# Mutating a nanobody against a nitrite reductase small subunit

The starting design is a 126-residue nanobody (VHH) modelled on the small subunit of nitrite reductase (NADH) from Mycobacteriaceae. All structures and effects described here are model predictions, plausible but not confirmed by experiment.

Target: MTLLNDVKTWTTACRYDFLIPNRGVGVLLPDGAQAALFRLDDGTVHAVGNIDPFSGAAVMSRGIVGDRGGRATVQSPIKKQAFALDDGTCLDDPDHSLPVYETRITPDGEVQLAS

Starting design: QVQLQESGGGLVMTGGSLRLSCAVSGRISDDYVMAWFRQAPGKEREFVSGMYLDDGSAYSADSVKDRFTISRDKTKNTVYLQMNSLKPEDTAVYYCAAARLNYGEHAGSADNYDYWGQGTQVTVSS

Predicted starting complex, target first:
């Protein structure tokens, strides 16, 4: 039996080849949530919430991709706080985080996000 | 902890059909992808067909999408590849593979799969 709150909906965001490594794109999900989607140098894709919790602005897709301690990060373009792409944790303030969206790259080259 | 065993390969004439089976031993959760890859002599392994177990969506390489169909029987814990209208260029060793893909790894890349079967030979004669 599948509970309704456990059901994932996969949404196609874009073609994989459209993504530029280390550059983010904004994605509007069917429930109205805004995601920031990133392709990294190793070819993987990650999605986090697009709203910077320190500024309230939907800007994380314009953030700077980096690395701290072996974890890929995105740094807010306004407030400079860095968030781990793997779990959304703010590395500069552990009381804040971004939501994380599951991602996949289909064999035919679509990038999809779960919500 | 997961083991995969292919069967169903063999010799078939051009235009014929085969159904490959991949029996899964162990527990596979719905966050896995199951795929078929093939490798012809002197070539790299290439993606053939795959299925995301969480929503059942299936994808096939352009060269086979009109002819090959992946399916799953949950009760037998088995994934199938129905291969119709076979051509000599389909001759290869066919492998079943499984992975729990994280961080949006590319499901068409063999390097992203953790579990592999031993392979089953398919030979299509003209």

Numbering runs sequentially along each chain and follows no antibody scheme.

The nanobody sits along the target's T103–T106 strand and the loop that follows. In CDR2, D54 and D55 form salt bridges with target R104, S57 hydrogen-bonds to it, and Y52 and Y59 lie against the strand and loop. In CDR3, G104 and A107 pair with the strand through backbone hydrogen bonds, while Y103 meets target H46. Several binder residues, including framework F47, surround target P107.

Each trial mutates the current lead, initially this design, and is compared with it.

## Trial 1: Y52W and D54W

Binder Y52 rests against target R104 and T106 and hydrogen-bonds to the I105 backbone. Binder D54 bonds to target W10 and R104. With tryptophan at both positions, predicted affinity falls sharply, and the model cannot place the nanobody reliably. Two bulky rings may crowd CDR2, and a salt-bridging charge is also removed.

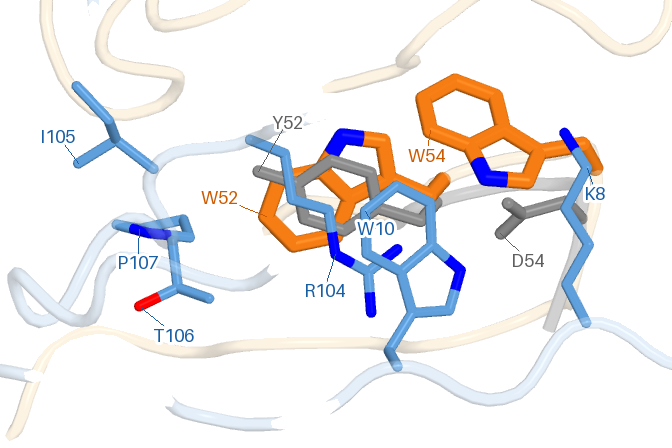
Y52W and D54W near target W10, R104 and T106, with old side chains gray, new ones orange and target residues blue. Here and below, any dashes link polar atoms that lie close in one sampled model; some don't hold up in repeat predictions, and the text doesn't count them.

## Trial 2: Y103H and G104S

Binder Y103 lies against target H46, and binder G104 uses its backbone to bond with target T103. The pair of mutations is predicted to weaken binding. The new histidine contacts target W10, T103 and R104, the serine meets target T44 and V45, and binder D54 loses its bond to W10. CDR3 appears to settle differently, and its new hydrogen bonds may not repay those lost.

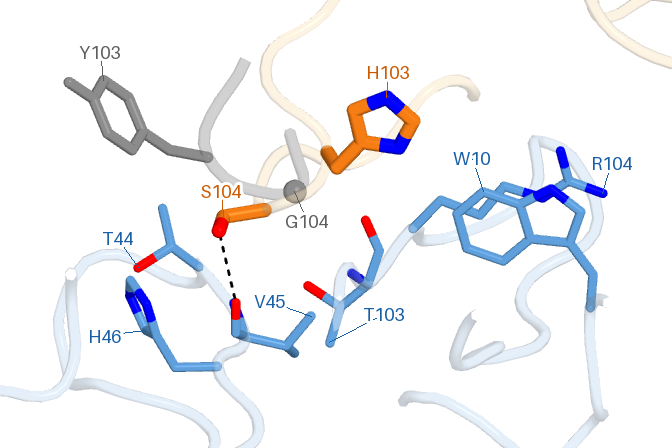
Y103H and G104S among target W10, T44, V45 and T103, with the old binder laid onto the new pose.

## Trial 3: Y52S and Y103H

These mutations shrink the binder tyrosine beside target R104 and T106 and the one beside target H46. A large drop in predicted affinity follows, with no dependable binding mode. Giving up aromatic surface in both loops probably leaves too little to seat the nanobody.

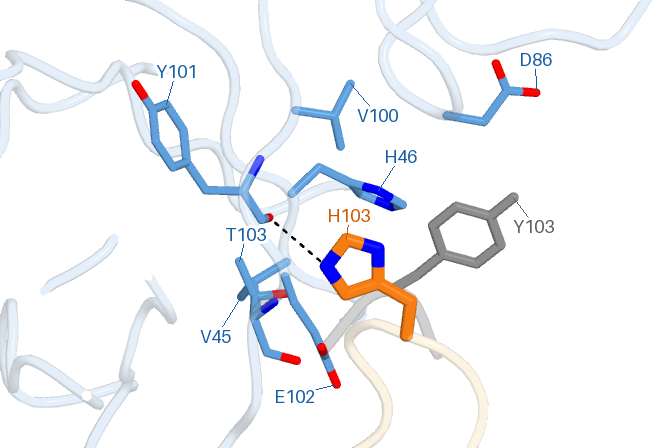
Y103H near target V45, H46 and T103.

## Trial 4: Y52F and H106Y

Y52F removes the hydroxyl from the binder ring that bonds to the target I105 backbone. H106Y replaces a histidine touching target Y16, I105 and P107. Predicted affinity rises, and this design becomes the current lead.

Binder F52 keeps its contacts with target R104 and T106 and adds P107. Binder Y106 covers target I105 and P107 and hydrogen-bonds to the proline's backbone. Binder D54 loses its salt bridge to R104 and lies against target W10, near E102, while binder S57 also releases R104. Aromatic rings suit the nonpolar face of proline, so better enclosure of P107 is a plausible cause, though neither mutation can be credited alone.

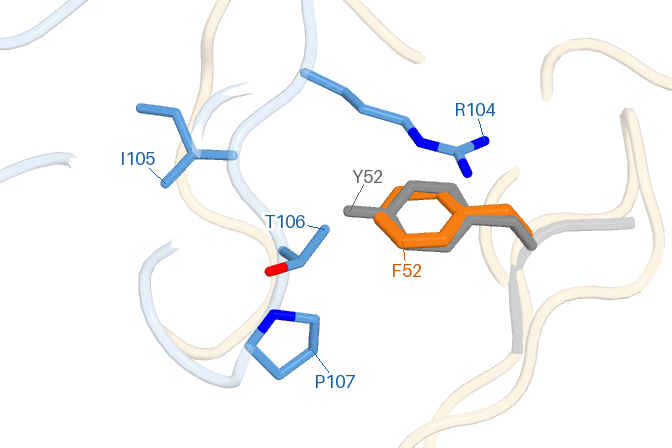
Y52F beside target R104, T106 and P107.

## Trial 5: E105Y and G108M

Binder E105 only grazes target T44 and I105, and binder G108 has slight contact with target P107. Together, the mutations are predicted to weaken binding greatly, and no convincing complex emerges. The added bulk, or the loss of glycine's flexibility, may disturb the CDR3 segment that pairs with the strand.

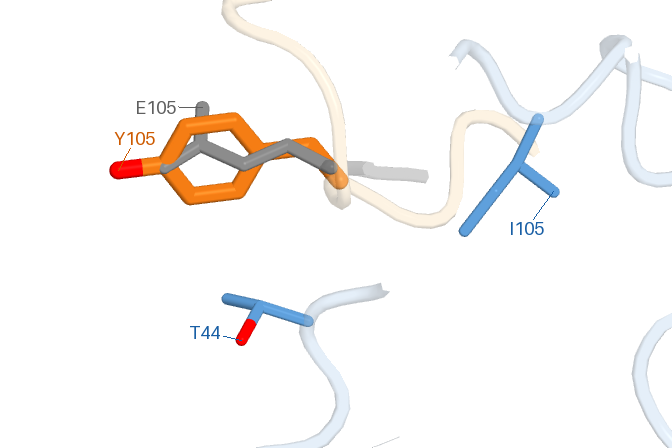
E105Y near target T44 and I105.

## Trial 6: F52Y and Y106D

Both binder rings touch target P107, with F52 also meeting R104 and T106, and Y106 meeting I105. Predicted affinity drops steeply, and the nanobody's position becomes uncertain. Since the starting design accommodates Y52, suspicion falls on the aspartate, which would put a small charged group against a nonpolar patch.

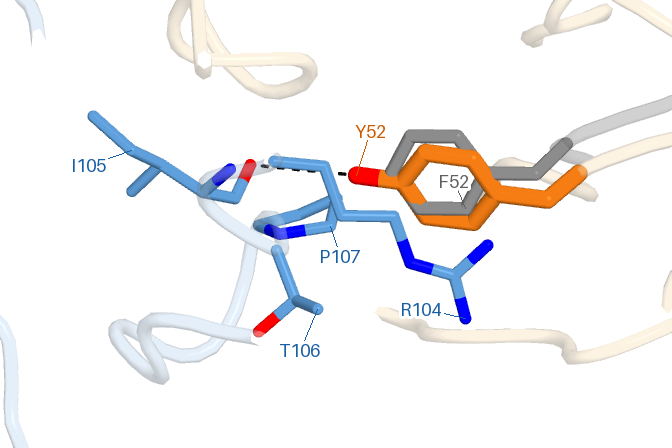
F52Y alongside target R104, T106 and P107.

## Trial 7: E105R

This mutation reverses the charge of binder E105, which makes only glancing contact with target T44 and I105. It is predicted to strengthen binding and is carried forward. The arginine lies against target T44, and neighbouring binder G104 gains a backbone hydrogen bond with target V45. No salt bridge to the arginine appears, so the benefit may come from its long side chain helping CDR3 settle against this second strand.

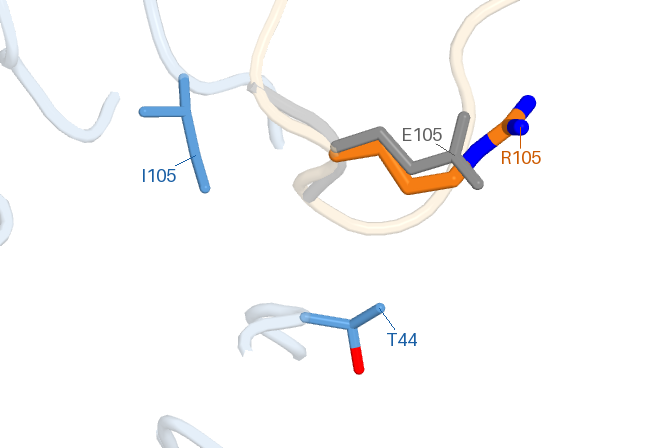
E105R next to target T44 and I105.

## Trial 8: D54K and Y106F

In the current lead, binder D54 forms a salt bridge with target K8 and a hydrogen bond with W10, but sits near the like charge of E102. Binder Y106 bonds to the target P107 backbone. Predicted affinity is far lower after these mutations. The lysine pairs with E102 but gives up K8 and W10, while the phenylalanine keeps its nonpolar contacts without the hydrogen bond. Relieving one repulsion apparently does not offset these losses.

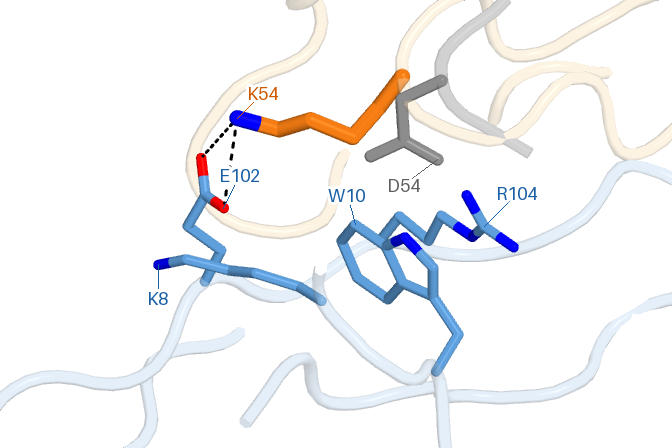
D54K among target K8, W10, E102 and R104.

## Trial 9: D55N and Y59H

Binder D55 touches target W10 and forms a salt bridge with R104, while binder Y59 spans target T106, P107 and D108. Here predicted affinity falls. The histidine retains those neighbours and adds a hydrogen bond to D108, but the asparagine hardly reaches W10 or R104, and binder D54 loses its bridge to target K8. Weaker charge pairing by CDR2 is a likely explanation.

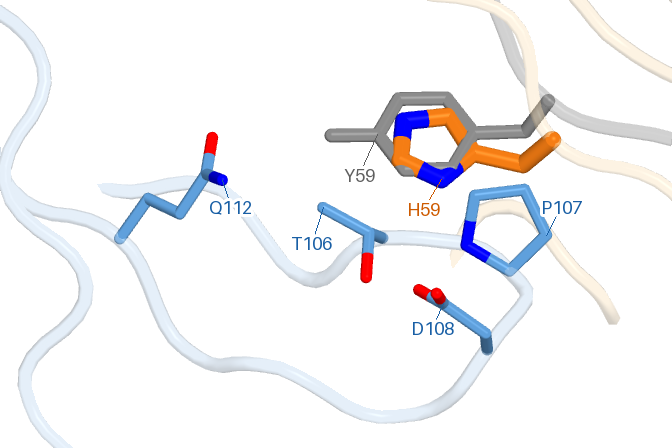
Y59H near target T106, P107 and D108.

## Trial 10: A99R

Binder A99, in CDR3, has no persistent contact with the target. Arginine here is predicted to weaken binding. It makes no lasting contact either, but binder L101 now meets target R104, and binder Y103 trades its contacts with target V45 and D86 for one with T44. The effect is probably indirect, through the shape or charge of the loop.

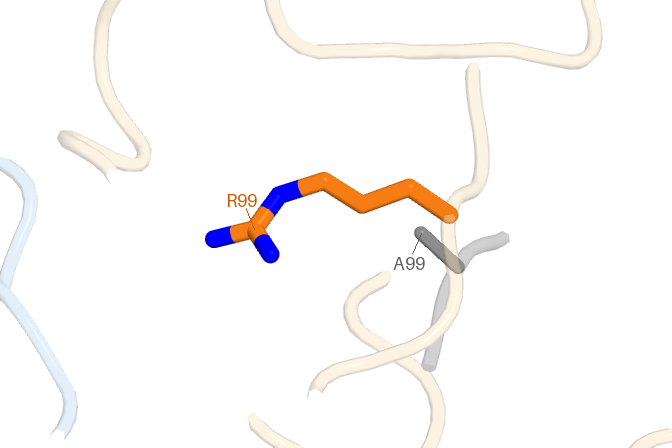
A99R, with no target residue close enough to draw.

## Trial 11: L101F and Y106R

Binder L101 brushes target T103, and binder Y106 covers target I105 and P107. The result is a large fall in predicted affinity. The phenylalanine reaches target W10 and R104. The arginine keeps the I105 contact and the bond to the P107 backbone, but no longer lies against the proline. Binder Y103 and G104 both lose their backbone bonds to target V45, suggesting that the new contacts come at the expense of CDR3's overall fit.

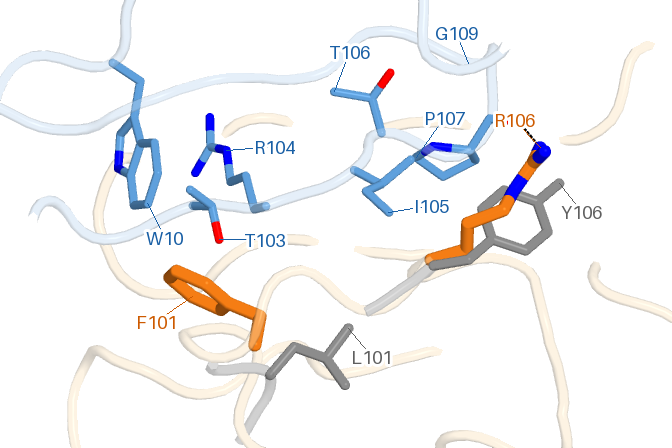
Y106R and L101F near target W10, R104, I105 and P107.

## Trial 12: L101I and G108D

Binder L101 and G108 touch the target only lightly, at T103 and P107 respectively. This combination is predicted to weaken binding severely and yields no trustworthy placement. Such light contacts do not explain the result. Branching near the backbone and the loss of a glycine could each restrict the loop.

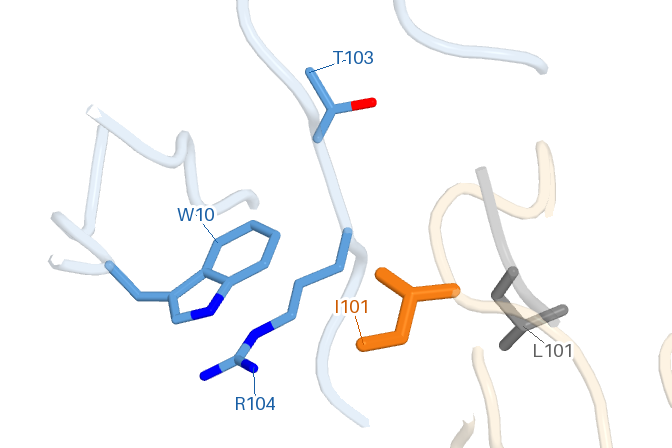
L101I near target W10, T103 and R104.

## Trial 13: A107W

Binder A107 makes a backbone hydrogen bond with target I105 and sits against P107. With tryptophan, predicted affinity falls a long way. Both contacts survive, and binder R105 gains a backbone bond to I105, although binder Y103 loses its bond to target V45. The contacts explain little of so large a loss, but a big ring may strain this closely fitted segment.

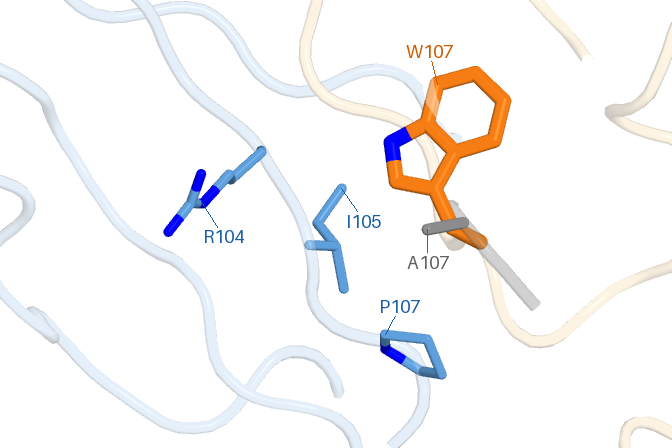
A107W beside target I105 and P107.

## Trial 14: Y106L and G108D

Binder Y106 contacts target I105 and P107, while binder G108 just skims P107. These mutations lower predicted affinity. The leucine touches target Y16 and I105 but leaves P107, which the aspartate now meets. Backbone bonds from binder Y103 to target V45 and from binder A107 to target I105 disappear. A nonpolar side chain may not be enough at binder position 106, although the aspartate could share responsibility.

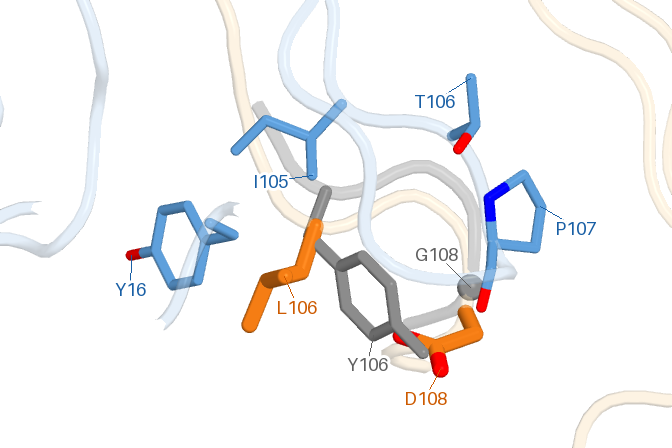
Y106L and G108D near target Y16, I105 and P107.

## Trial 15: A99R and L101E

Binder A99 stands clear of the target, and binder L101 lightly touches target T103. The pair is predicted to strengthen binding, and both mutations enter the current lead.

Binder R99 still has no lasting target contact, while E101 lies against target R104. Binder Y103 makes the same exchange of contacts as in trial 10. Because A99R alone lowers predicted affinity in the same background, L101E makes the difference, though whether it needs R99 is unknown. Its negative charge may complement target R104 or balance binder R99, but no salt bridge to the target is seen.

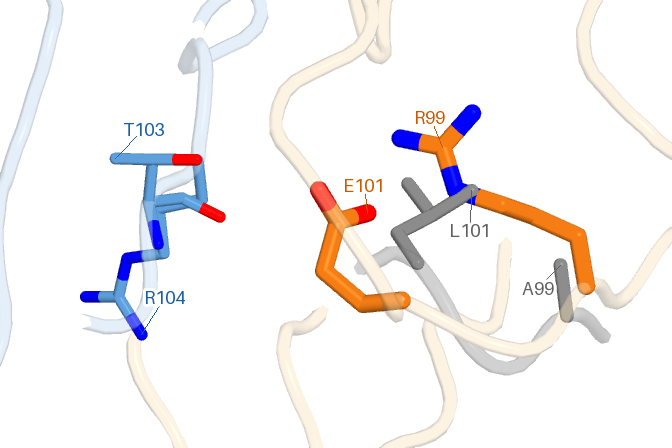
L101E and A99R, shown with target T103 and R104.

## Trial 16: Y106Q

Binder Y106 rests on target I105 and P107 and bonds to the latter's backbone. Predicted affinity falls with glutamine in its place. The nanobody shifts, leaving the glutamine only faintly touching target D17 and R39. Binder V33, F47 and F52 gain contacts along target I105–D108, but binder D54 loses its salt bridge to target K8 and no longer lies against W10. This single mutation suggests that the tyrosine helps orient the whole nanobody.

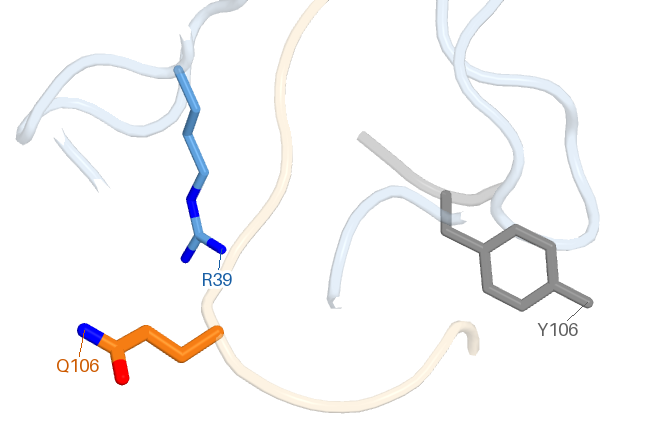
Y106Q near target R39, with the old binder laid onto the new pose.

## Trial 17: D54E and S109I

Binder D54 engages target K8 and W10, whereas binder S109 makes no sustained target contact. Together, these mutations are predicted to weaken binding substantially. The glutamate still touches K8 and bonds to W10 but forms no salt bridge, and the isoleucine stays off the target. Binder D55 loses contact with W10, and binder Y59 gains a bond to target Q112. The longer acid may fit less well, but this trial cannot separate the two mutations.

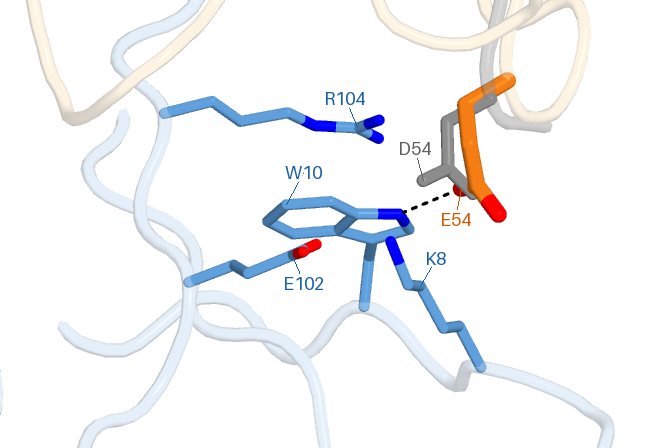
D54E among target K8, W10, E102 and R104.

## Trial 18: S109I

Binder S109, which has no regular partner on the target, is now mutated alone. Predicted affinity falls sharply. The isoleucine also stays clear of the target, and the only contact lost is between binder R105 and target T44. That scarcely explains the loss, so the serine may be supporting the conformation of CDR3. S109I could therefore account for trial 17, leaving the effect of D54E unresolved.

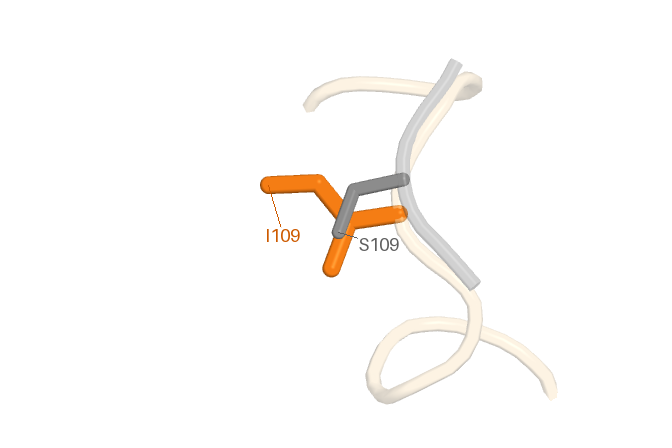
S109I, with no target residue within drawing range.

## The best design

The design from trial 15 is the best overall, carrying Y52F, A99R, L101E, E105R and H106Y. Its interface is modelled with confidence, and its predicted affinity is far higher than that of the starting design.

Final design: QVQLQESGGGLVMTGGSLRLSCAVSGRISDDYVMAWFRQAPGKEREFVSGMFLDDGSAYSADSVKDRFTISRDKTKNTVYLQMNSLKPEDTAVYYCAARRENYGRYAGSADNYDYWGQGTQVTVSS

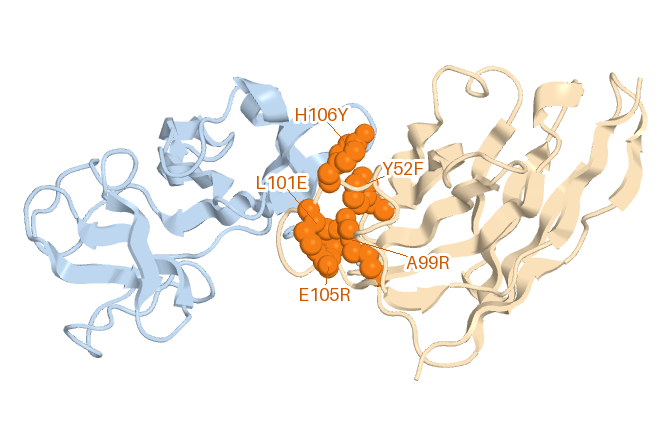
The final complex, with the target pale blue, the binder pale orange and side chains that differ from the start as orange spheres.

## What the predictions favor

Around target P107, the predictions favor aromatic rings at binder positions 47, 52, 59 and 106. Tyrosine at 106 supplies both nonpolar contact and a hydrogen bond, and every design that replaces it has lower predicted affinity.

Near target K8, W10 and R104, they favor acidic side chains: binder D54 and D55 for salt bridges, and E101, at least alongside R99.

Along the target strands, they favor a CDR3 that preserves backbone pairing, with binder G104 bonding to target V45 and T103, and a small binder A107 bonding to target I105. Binder Y103 and R105 add side-chain contact around target T44 and H46.

The predictions argue against bulk at binder position 107, isoleucine at 109 and arginine at 99 on its own. Enlarging CDR2 residues or replacing binder G108 also looks unfavorable, though these changes are tested only in pairs. An added contact does not ensure higher predicted affinity, and a residue that never touches the target can still matter.